Client: A loop phenylalanine sits beside an aspartate at this site on a helix-turn-helix protein from the Rhizobium/Agrobacterium group. The binder is an antibody Fv.

Target: MKASELIQAREQLDFTQAELANRLGLPLVEIQQLESGNREISTIHVLAFDMIRLQAARERKNVATLPPDLQSLVNHLGRQLYPS

Starting design: VH: EVQLQESGPSLVKPSQTLSLTCSVTGDSVSNRGFSWIRKFPGNKLEYMGYISWDGNTNYHPSLKSRISITRDTSKNQYYLQLNSVTTEDTATYYCARNNFDYWGQGTSVTVSS VL: DIVLTQSPATLSVTPGDSVSLSCRASQSILIFVHWYQQKSHESPRLLIKYASTLMSGIPSRFSGSGSGTDFTLSINSVETEDFGMYFCQQDAEYPFTFGGGTKLEIK

Consultant: Every structure and binding effect here is a prediction, not a measurement, and may be mistaken. I label binder residues VH or VL; unlabelled residues are the target's. Numbering is sequential along each chain. Each step starts from the running best, which changes only when a variant beats it.

Client: VH Arg32 forms a salt bridge with Asp14, and VH Asp54 grazes Arg23. What are VH Arg32 to Lys and VH Asp54 to Gly likely to do to binding?

Consultant: Likely nothing, so the starting design stays. The lysine rests against Asp14 without the bridge, and the glycine makes no lasting contact. Neither original side chain seems essential.

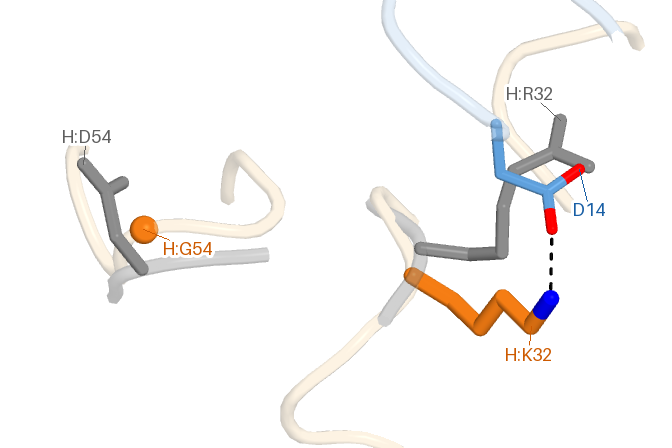
VH Arg32 to Lys and VH Asp54 to Gly near Asp14, overlaid on the new pose, with old side chains gray, new ones orange and target residues blue. These views use one predicted model apiece and draw its polar contacts as dashes; a bond that most other predictions lack is treated as absent in the text.

Client: VH Trp53 lies against Phe15, Glu59 and Arg60, and VL Phe32 against Gln17, Gln32 and Glu35; VL Tyr94 has no stable partner. Do VH Trp53 to Arg, VL Phe32 to Lys and VL Tyr94 to Arg make this binder stickier?

Consultant: No, it is predicted to be less sticky, with no reliable placement. Trading aromatic surfaces for charges may cost packing, but no single mutation can be blamed.

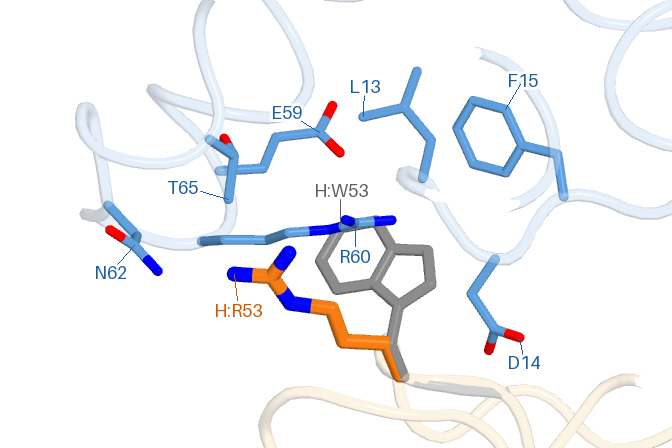
VH Trp53 to Arg, overlaid on the earlier pose near Phe15, Glu59 and Arg60.

Client: VH Ser52 brushes Glu19, and VL Ile31 touches Ser36. If built, would a variant with VH Ser52 to Asn, VL Ile31 to Glu and, beside Phe15, VH Trp53 to Glu beat the running best?

Consultant: Probably not; it is expected to fall short. Its placement is uncertain, though glutamate at VH 53 would plausibly lose packing and repel Glu59.

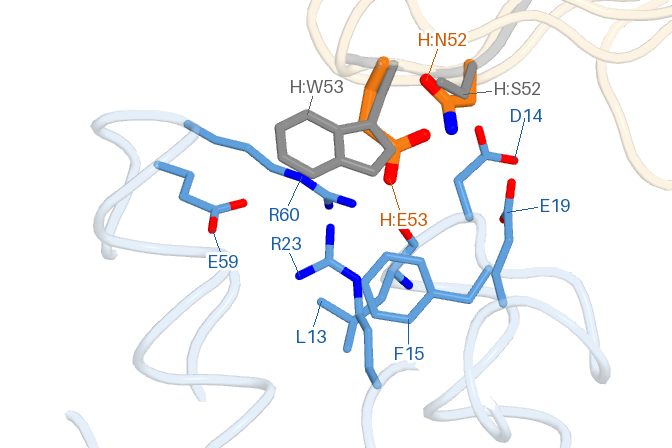
VH Trp53 to Glu and VH Ser52 to Asn, overlaid on the earlier pose near Phe15, Glu19 and Glu59.

Client: Does VH Asp54 to Tyr, replacing the aspartate that grazes Arg23, help or hurt?

Consultant: It helps in the prediction and becomes the running best. The tyrosine lies against Phe15 and hydrogen-bonds to Glu19, while VH Asn31 and VH Trp53 gain contacts. A ring probably suits Phe15 better, and it removes a negative charge near Glu19.

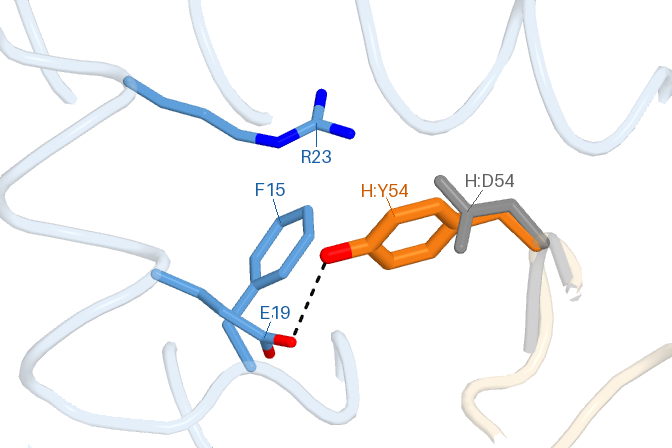
VH Asp54 to Tyr with Phe15, Glu19 and Arg23.

Client: VH Asn99 touches Glu11, and VL Leu30 touches Gln32 and Ser36. VL Tyr50 meets Ile7 and hydrogen-bonds to Arg10 and Glu11. What happens with VH Asn99 to Asp, VL Leu30 to Asn and VL Tyr50 to Val?

Consultant: Predicted binding deteriorates sharply, and no dependable pose emerges. Losing the tyrosine's bonds and placing an acid beside Glu11 could both contribute.

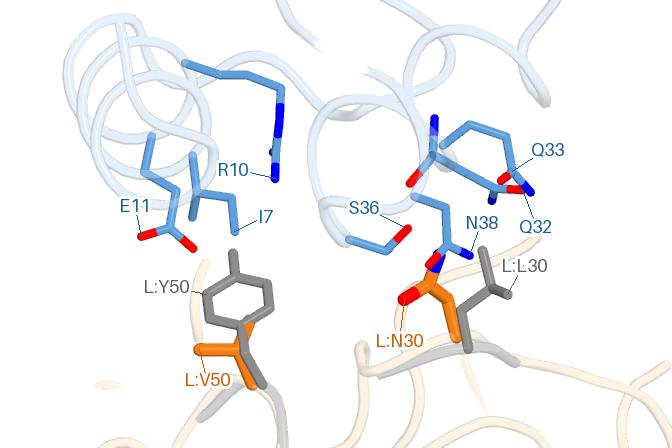
VL Tyr50 to Val and VL Leu30 to Asn, overlaid on the earlier pose near Arg10, Glu11 and Ser36.

Client: VH Asn31 hydrogen-bonds to Arg60, VH Asn99 touches Glu11, and VL Phe32 covers Gln17, Gln32 and Glu35. Would VH Asn31 to Gln, VH Asn99 to Arg and VL Phe32 to Asn be a step backward?

Consultant: No, a predicted step forward, and all three are kept. The glutamine holds Arg60 and reaches Asn62, the arginine forms a salt bridge with Asp14, and the asparagine hydrogen-bonds to Gln17. VL Tyr94 also picks up Thr16 and Ala18. Positive charge plausibly suits the acidic Glu11 and Asp14, but the contributions cannot be separated.

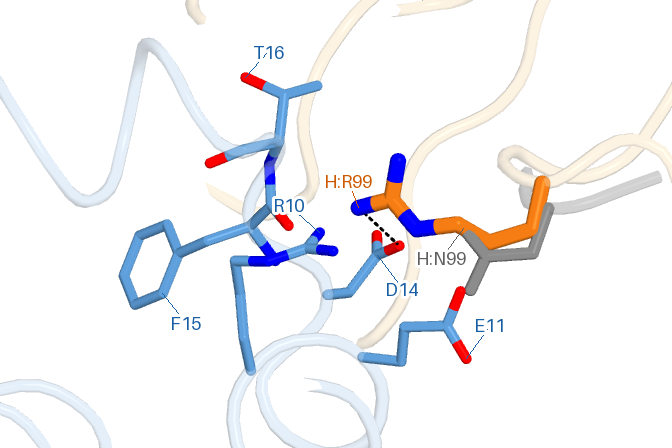
VH Asn99 to Arg with Glu11 and Asp14.

Client: VH Ser52 still only brushes Glu19, and VH Phe100 has no lasting target contact. What are VH Ser52 to Asn and VH Phe100 to Leu likely to do?

Consultant: They are expected to enhance binding, and both carry forward. The asparagine hydrogen-bonds to Glu19 as VH Tyr54 gives up that bond; the leucine stays off the target. The amide's longer reach may help, though an indirect effect of the leucine remains possible.

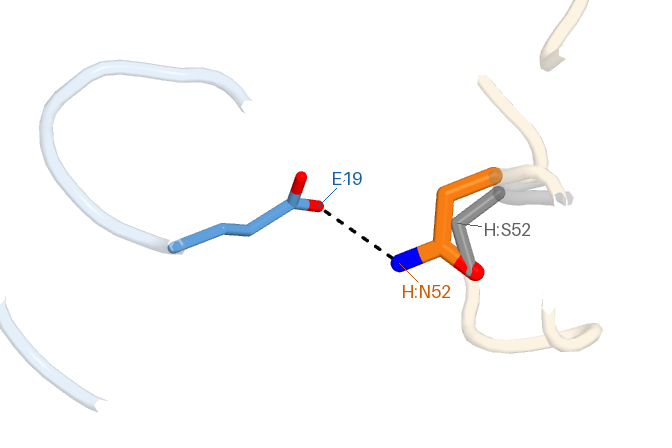
VH Ser52 to Asn with Glu19.

Client: VH Gly33 bonds to Asp14 through its backbone, and VL Ile31 touches Ser36. Do VH Gly33 to Lys and VL Ile31 to Tyr make the binder stickier?

Consultant: No, far less sticky in the model, which finds no convincing pose. Adding a side chain where the backbone approaches Asp14 may cause crowding, as might the bulkier tyrosine.

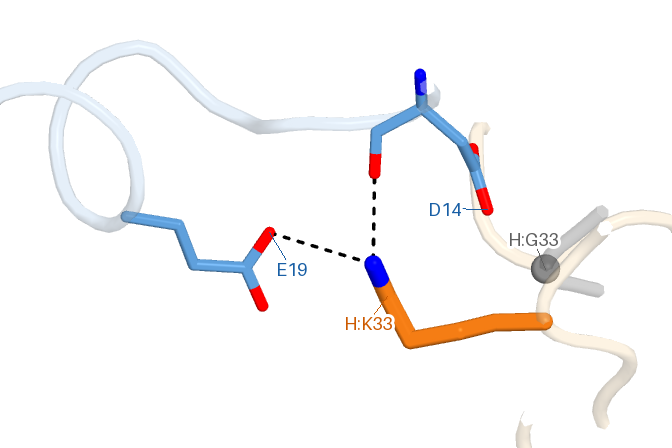
VH Gly33 to Lys with Asp14 and Glu19.

Client: VH Tyr50 hydrogen-bonds to Glu19. Would VH Tyr50 to Lys beat the running best?

Consultant: Probably not; it is predicted to fall far short, with no trustworthy placement. Opposite charge alone apparently cannot replace a rigid ring holding its hydroxyl toward Glu19.

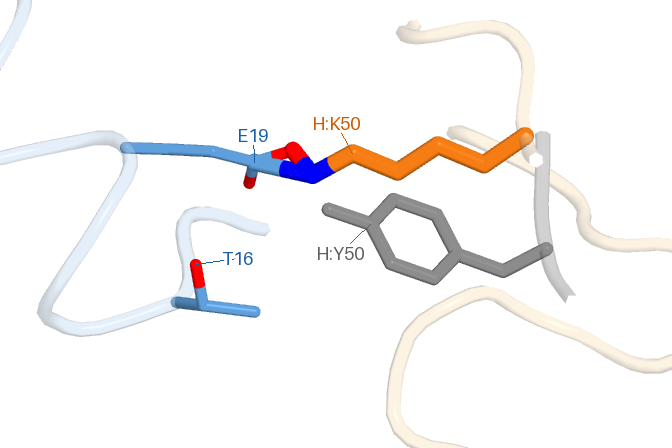
VH Tyr50 to Lys with Thr16 and Glu19.

Client: Does VL Ile31 to Leu, at the Ser36 contact, help or hurt?

Consultant: It hurts predicted binding. Leucine still touches Ser36, so the contacts don't explain the loss.

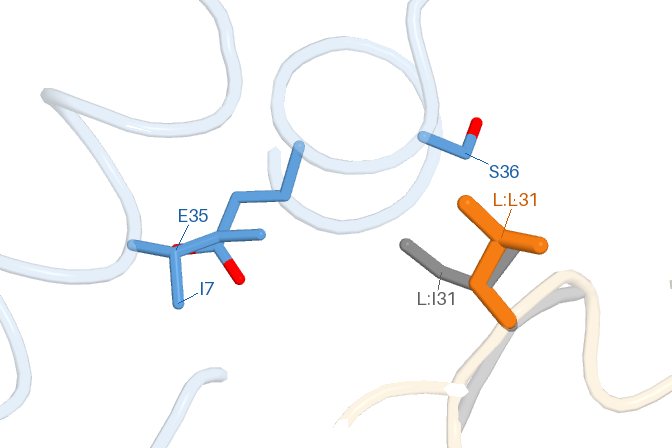
VL Ile31 to Leu with Ile7, Glu35 and Ser36.

Client: VH Tyr54 meets Phe15, VH Arg99 now pairs with Glu11, and VL Ile31 touches Ser36. What happens with VH Tyr54 to His, VH Arg99 to Tyr and VL Ile31 to Arg?

Consultant: Modelled binding deteriorates greatly, leaving the pose uncertain. Removing the salt bridge is one plausible cause among the three changes.

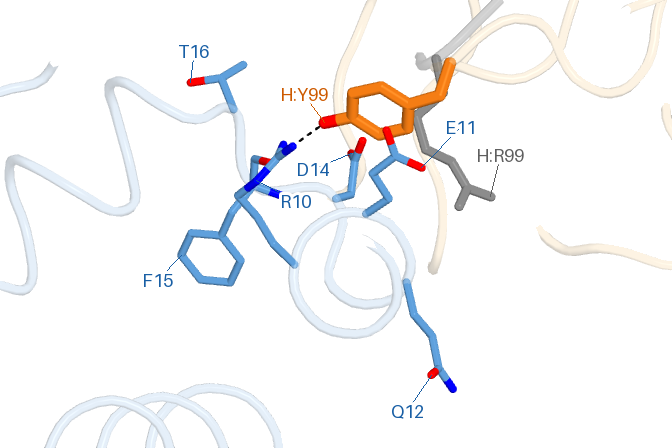
VH Arg99 to Tyr with Glu11 and Asp14.

Client: VL Asn32 hydrogen-bonds to Gln17, which VL Asp91 skims. Would VL Asn32 to Asp with VL Asp91 to Ser be a step backward?

Consultant: Yes, computed binding worsens greatly. Both Gln17 contacts survive, though VH Trp53 loses its bond to Asp14's backbone. The new charge may sit poorly near Glu35, but the contacts hardly explain so large a drop.

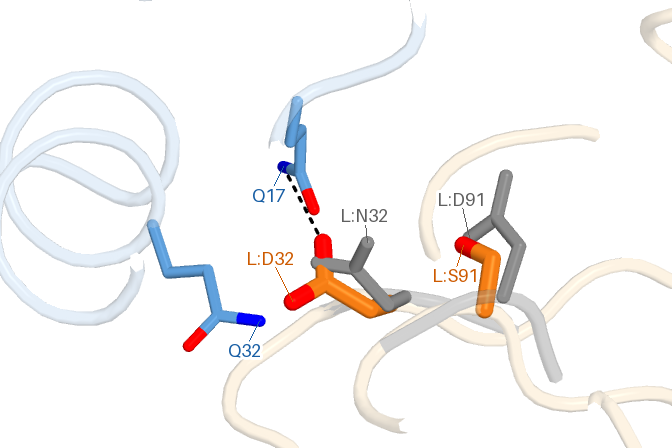
VL Asn32 to Asp and VL Asp91 to Ser with Gln17 and Gln32.

Client: VH Arg32 now simply rests against Asp14. What's VH Arg32 to Met likely to do?

Consultant: Likely nothing, by the prediction, so arginine stays. Methionine also rests there, while a few contacts shift elsewhere. As lysine is tolerated too, length may matter more than charge.

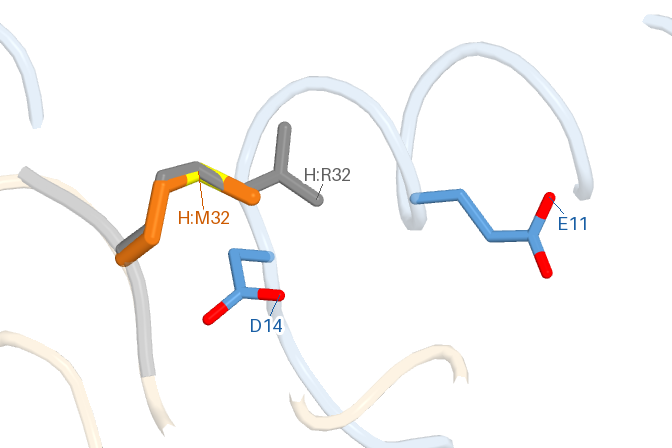
VH Arg32 to Met with Glu11 and Asp14.

Client: VH Trp53 now lies against Asp14, Phe15, Ala56, Glu59 and Arg60, bonding to the backbones of Leu13 and Asp14. Does VH Trp53 to Lys make the binder stickier?

Consultant: No, it is expected to be far less sticky. Lysine keeps the Leu13 bond but loses the packing and brings positive charge near Arg60, while VH Gln31 loses its hydrogen bonds. This patch seems to need a broad, uncharged ring.

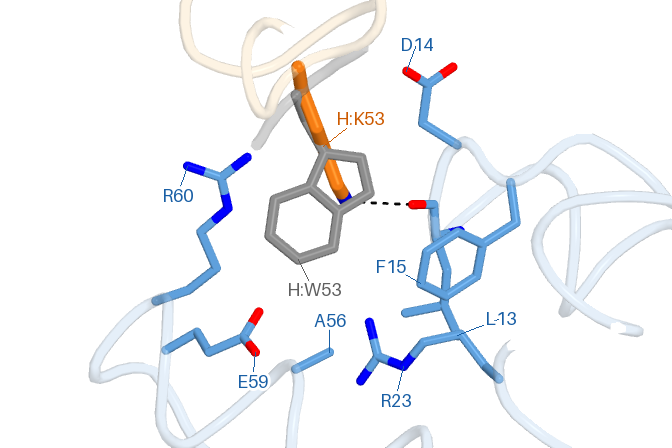
VH Trp53 to Lys with Leu13, Phe15 and Arg60.

Client: VH Asn98 grazes Asp14, and VL Asp91 skims Gln17. Would VH Asn98 to Leu and VL Asp91 to Ser, with VH Trp53 to Tyr at that same Phe15 patch, beat the running best?

Consultant: Probably not; predicted binding falls short. Tyrosine keeps Phe15, Glu59 and Arg60 and bonds to Glu59, but misses both backbone bonds, and VH Tyr54 leaves Phe15. The leucine meets Thr16, and the serine makes only glancing contact. A smaller ring may only partly replace tryptophan, though the other mutations cloud this.

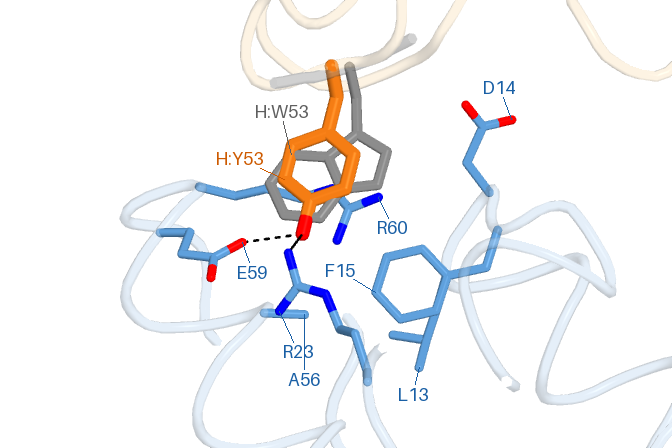
VH Trp53 to Tyr with Phe15, Glu59 and Arg60.

Client: VH Asn52 hydrogen-bonds to Glu19; VL Val33 has no regular target partner. Does VH Asn52 to Leu with VL Val33 to Leu help or hurt?

Consultant: It hurts badly in the model. VH Leu52 touches Glu19 without bonding, and VH Tyr50 loses its bond there, although VH Tyr54 regains one. Glu19 probably prefers a polar neighbor, but VL Leu33, still off the target, could act indirectly.

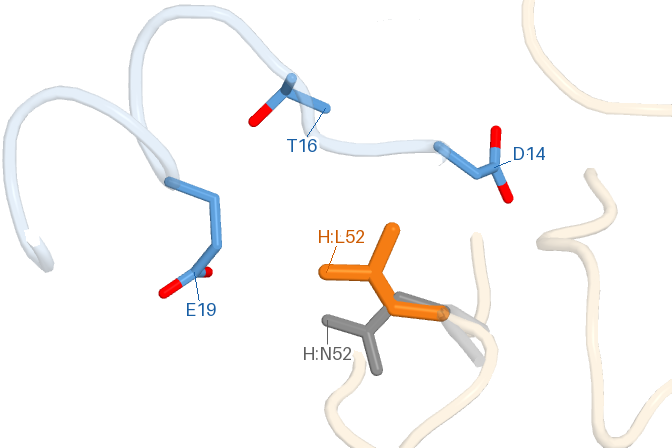
VH Asn52 to Leu with Asp14, Thr16 and Glu19.

Client: VH Gln31 hydrogen-bonds to Arg60 and Asn62, and VH Arg32 touches Asp14. What happens with VH Gln31 to Tyr and VH Arg32 to Gly?

Consultant: Binding is predicted to deteriorate steeply. Tyrosine merely leans on Arg60, and glycine scarcely reaches Asp14. Lost hydrogen bonds and a looser loop may outweigh VH Tyr54's new hold on Arg23.

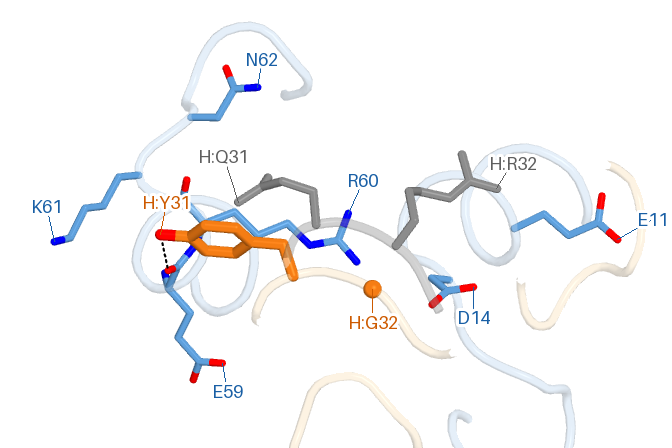
VH Gln31 to Tyr and VH Arg32 to Gly with Asp14, Arg60 and Asn62.

Client: Would VL Asn32 to Arg, replacing Gln17's hydrogen-bond partner, be a step backward?

Consultant: Yes, predicted binding worsens severely, with no settled pose. Arginine may be too long, or its charge unwelcome near Arg10.

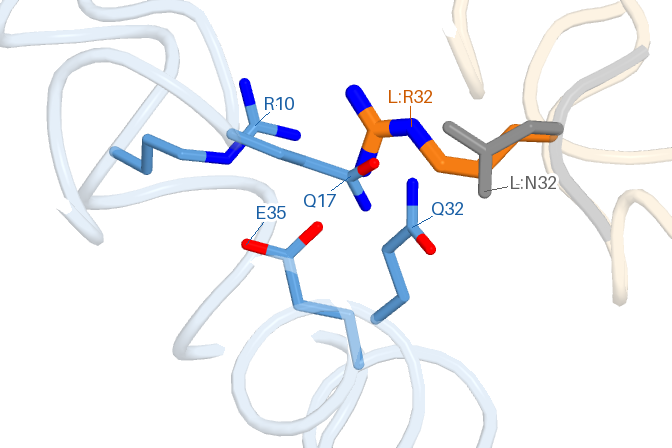
VL Asn32 to Arg, overlaid on the earlier pose near Arg10, Gln17 and Glu35.

Client: Which design comes out best overall?

Consultant: The one carrying VH Asn31 to Gln, VH Ser52 to Asn, VH Asp54 to Tyr, VH Asn99 to Arg, VH Phe100 to Leu and VL Phe32 to Asn. It is predicted to bind far better than the start, with a confidently modelled interface.

Final design: VH: EVQLQESGPSLVKPSQTLSLTCSVTGDSVSQRGFSWIRKFPGNKLEYMGYINWYGNTNYHPSLKSRISITRDTSKNQYYLQLNSVTTEDTATYYCARNRLDYWGQGTSVTVSS VL: DIVLTQSPATLSVTPGDSVSLSCRASQSILINVHWYQQKSHESPRLLIKYASTLMSGIPSRFSGSGSGTDFTLSINSVETEDFGMYFCQQDAEYPFTFGGGTKLEIK

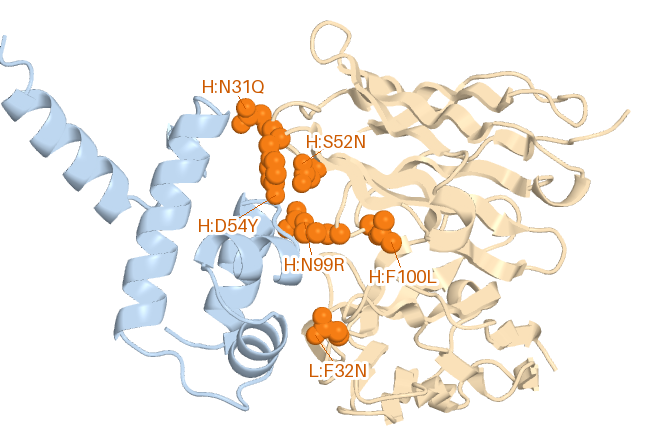
The final complex, with the target pale blue, the binder pale orange and mutated side chains as orange spheres.

Client: What does this target want from a binder?

Consultant: The predictions favor aromatic packing around Phe15, from VH Trp53 and VH Tyr54, surrounded by well-placed polar groups. VH Tyr50 and VH Asn52 donate hydrogen bonds to Glu19, while VH Arg99, VL Lys49 and VL Tyr50 engage Glu11. Neutral amides serve at VH 31, for Arg60 and Asn62, and at VL 32, for Gln17. The best design also keeps VH Gly33 close to Asp14 and VL Ile31 against Ser36, whereas VH 32 tolerates other long side chains.

They disfavor charges at VH 53 or VL 32, lysine at VH 50, and even leucine at VL 31. Preferences drawn from combined mutations are less certain, but acidic neighbors alone are a poor reason to trade a well-seated ring for a positive charge.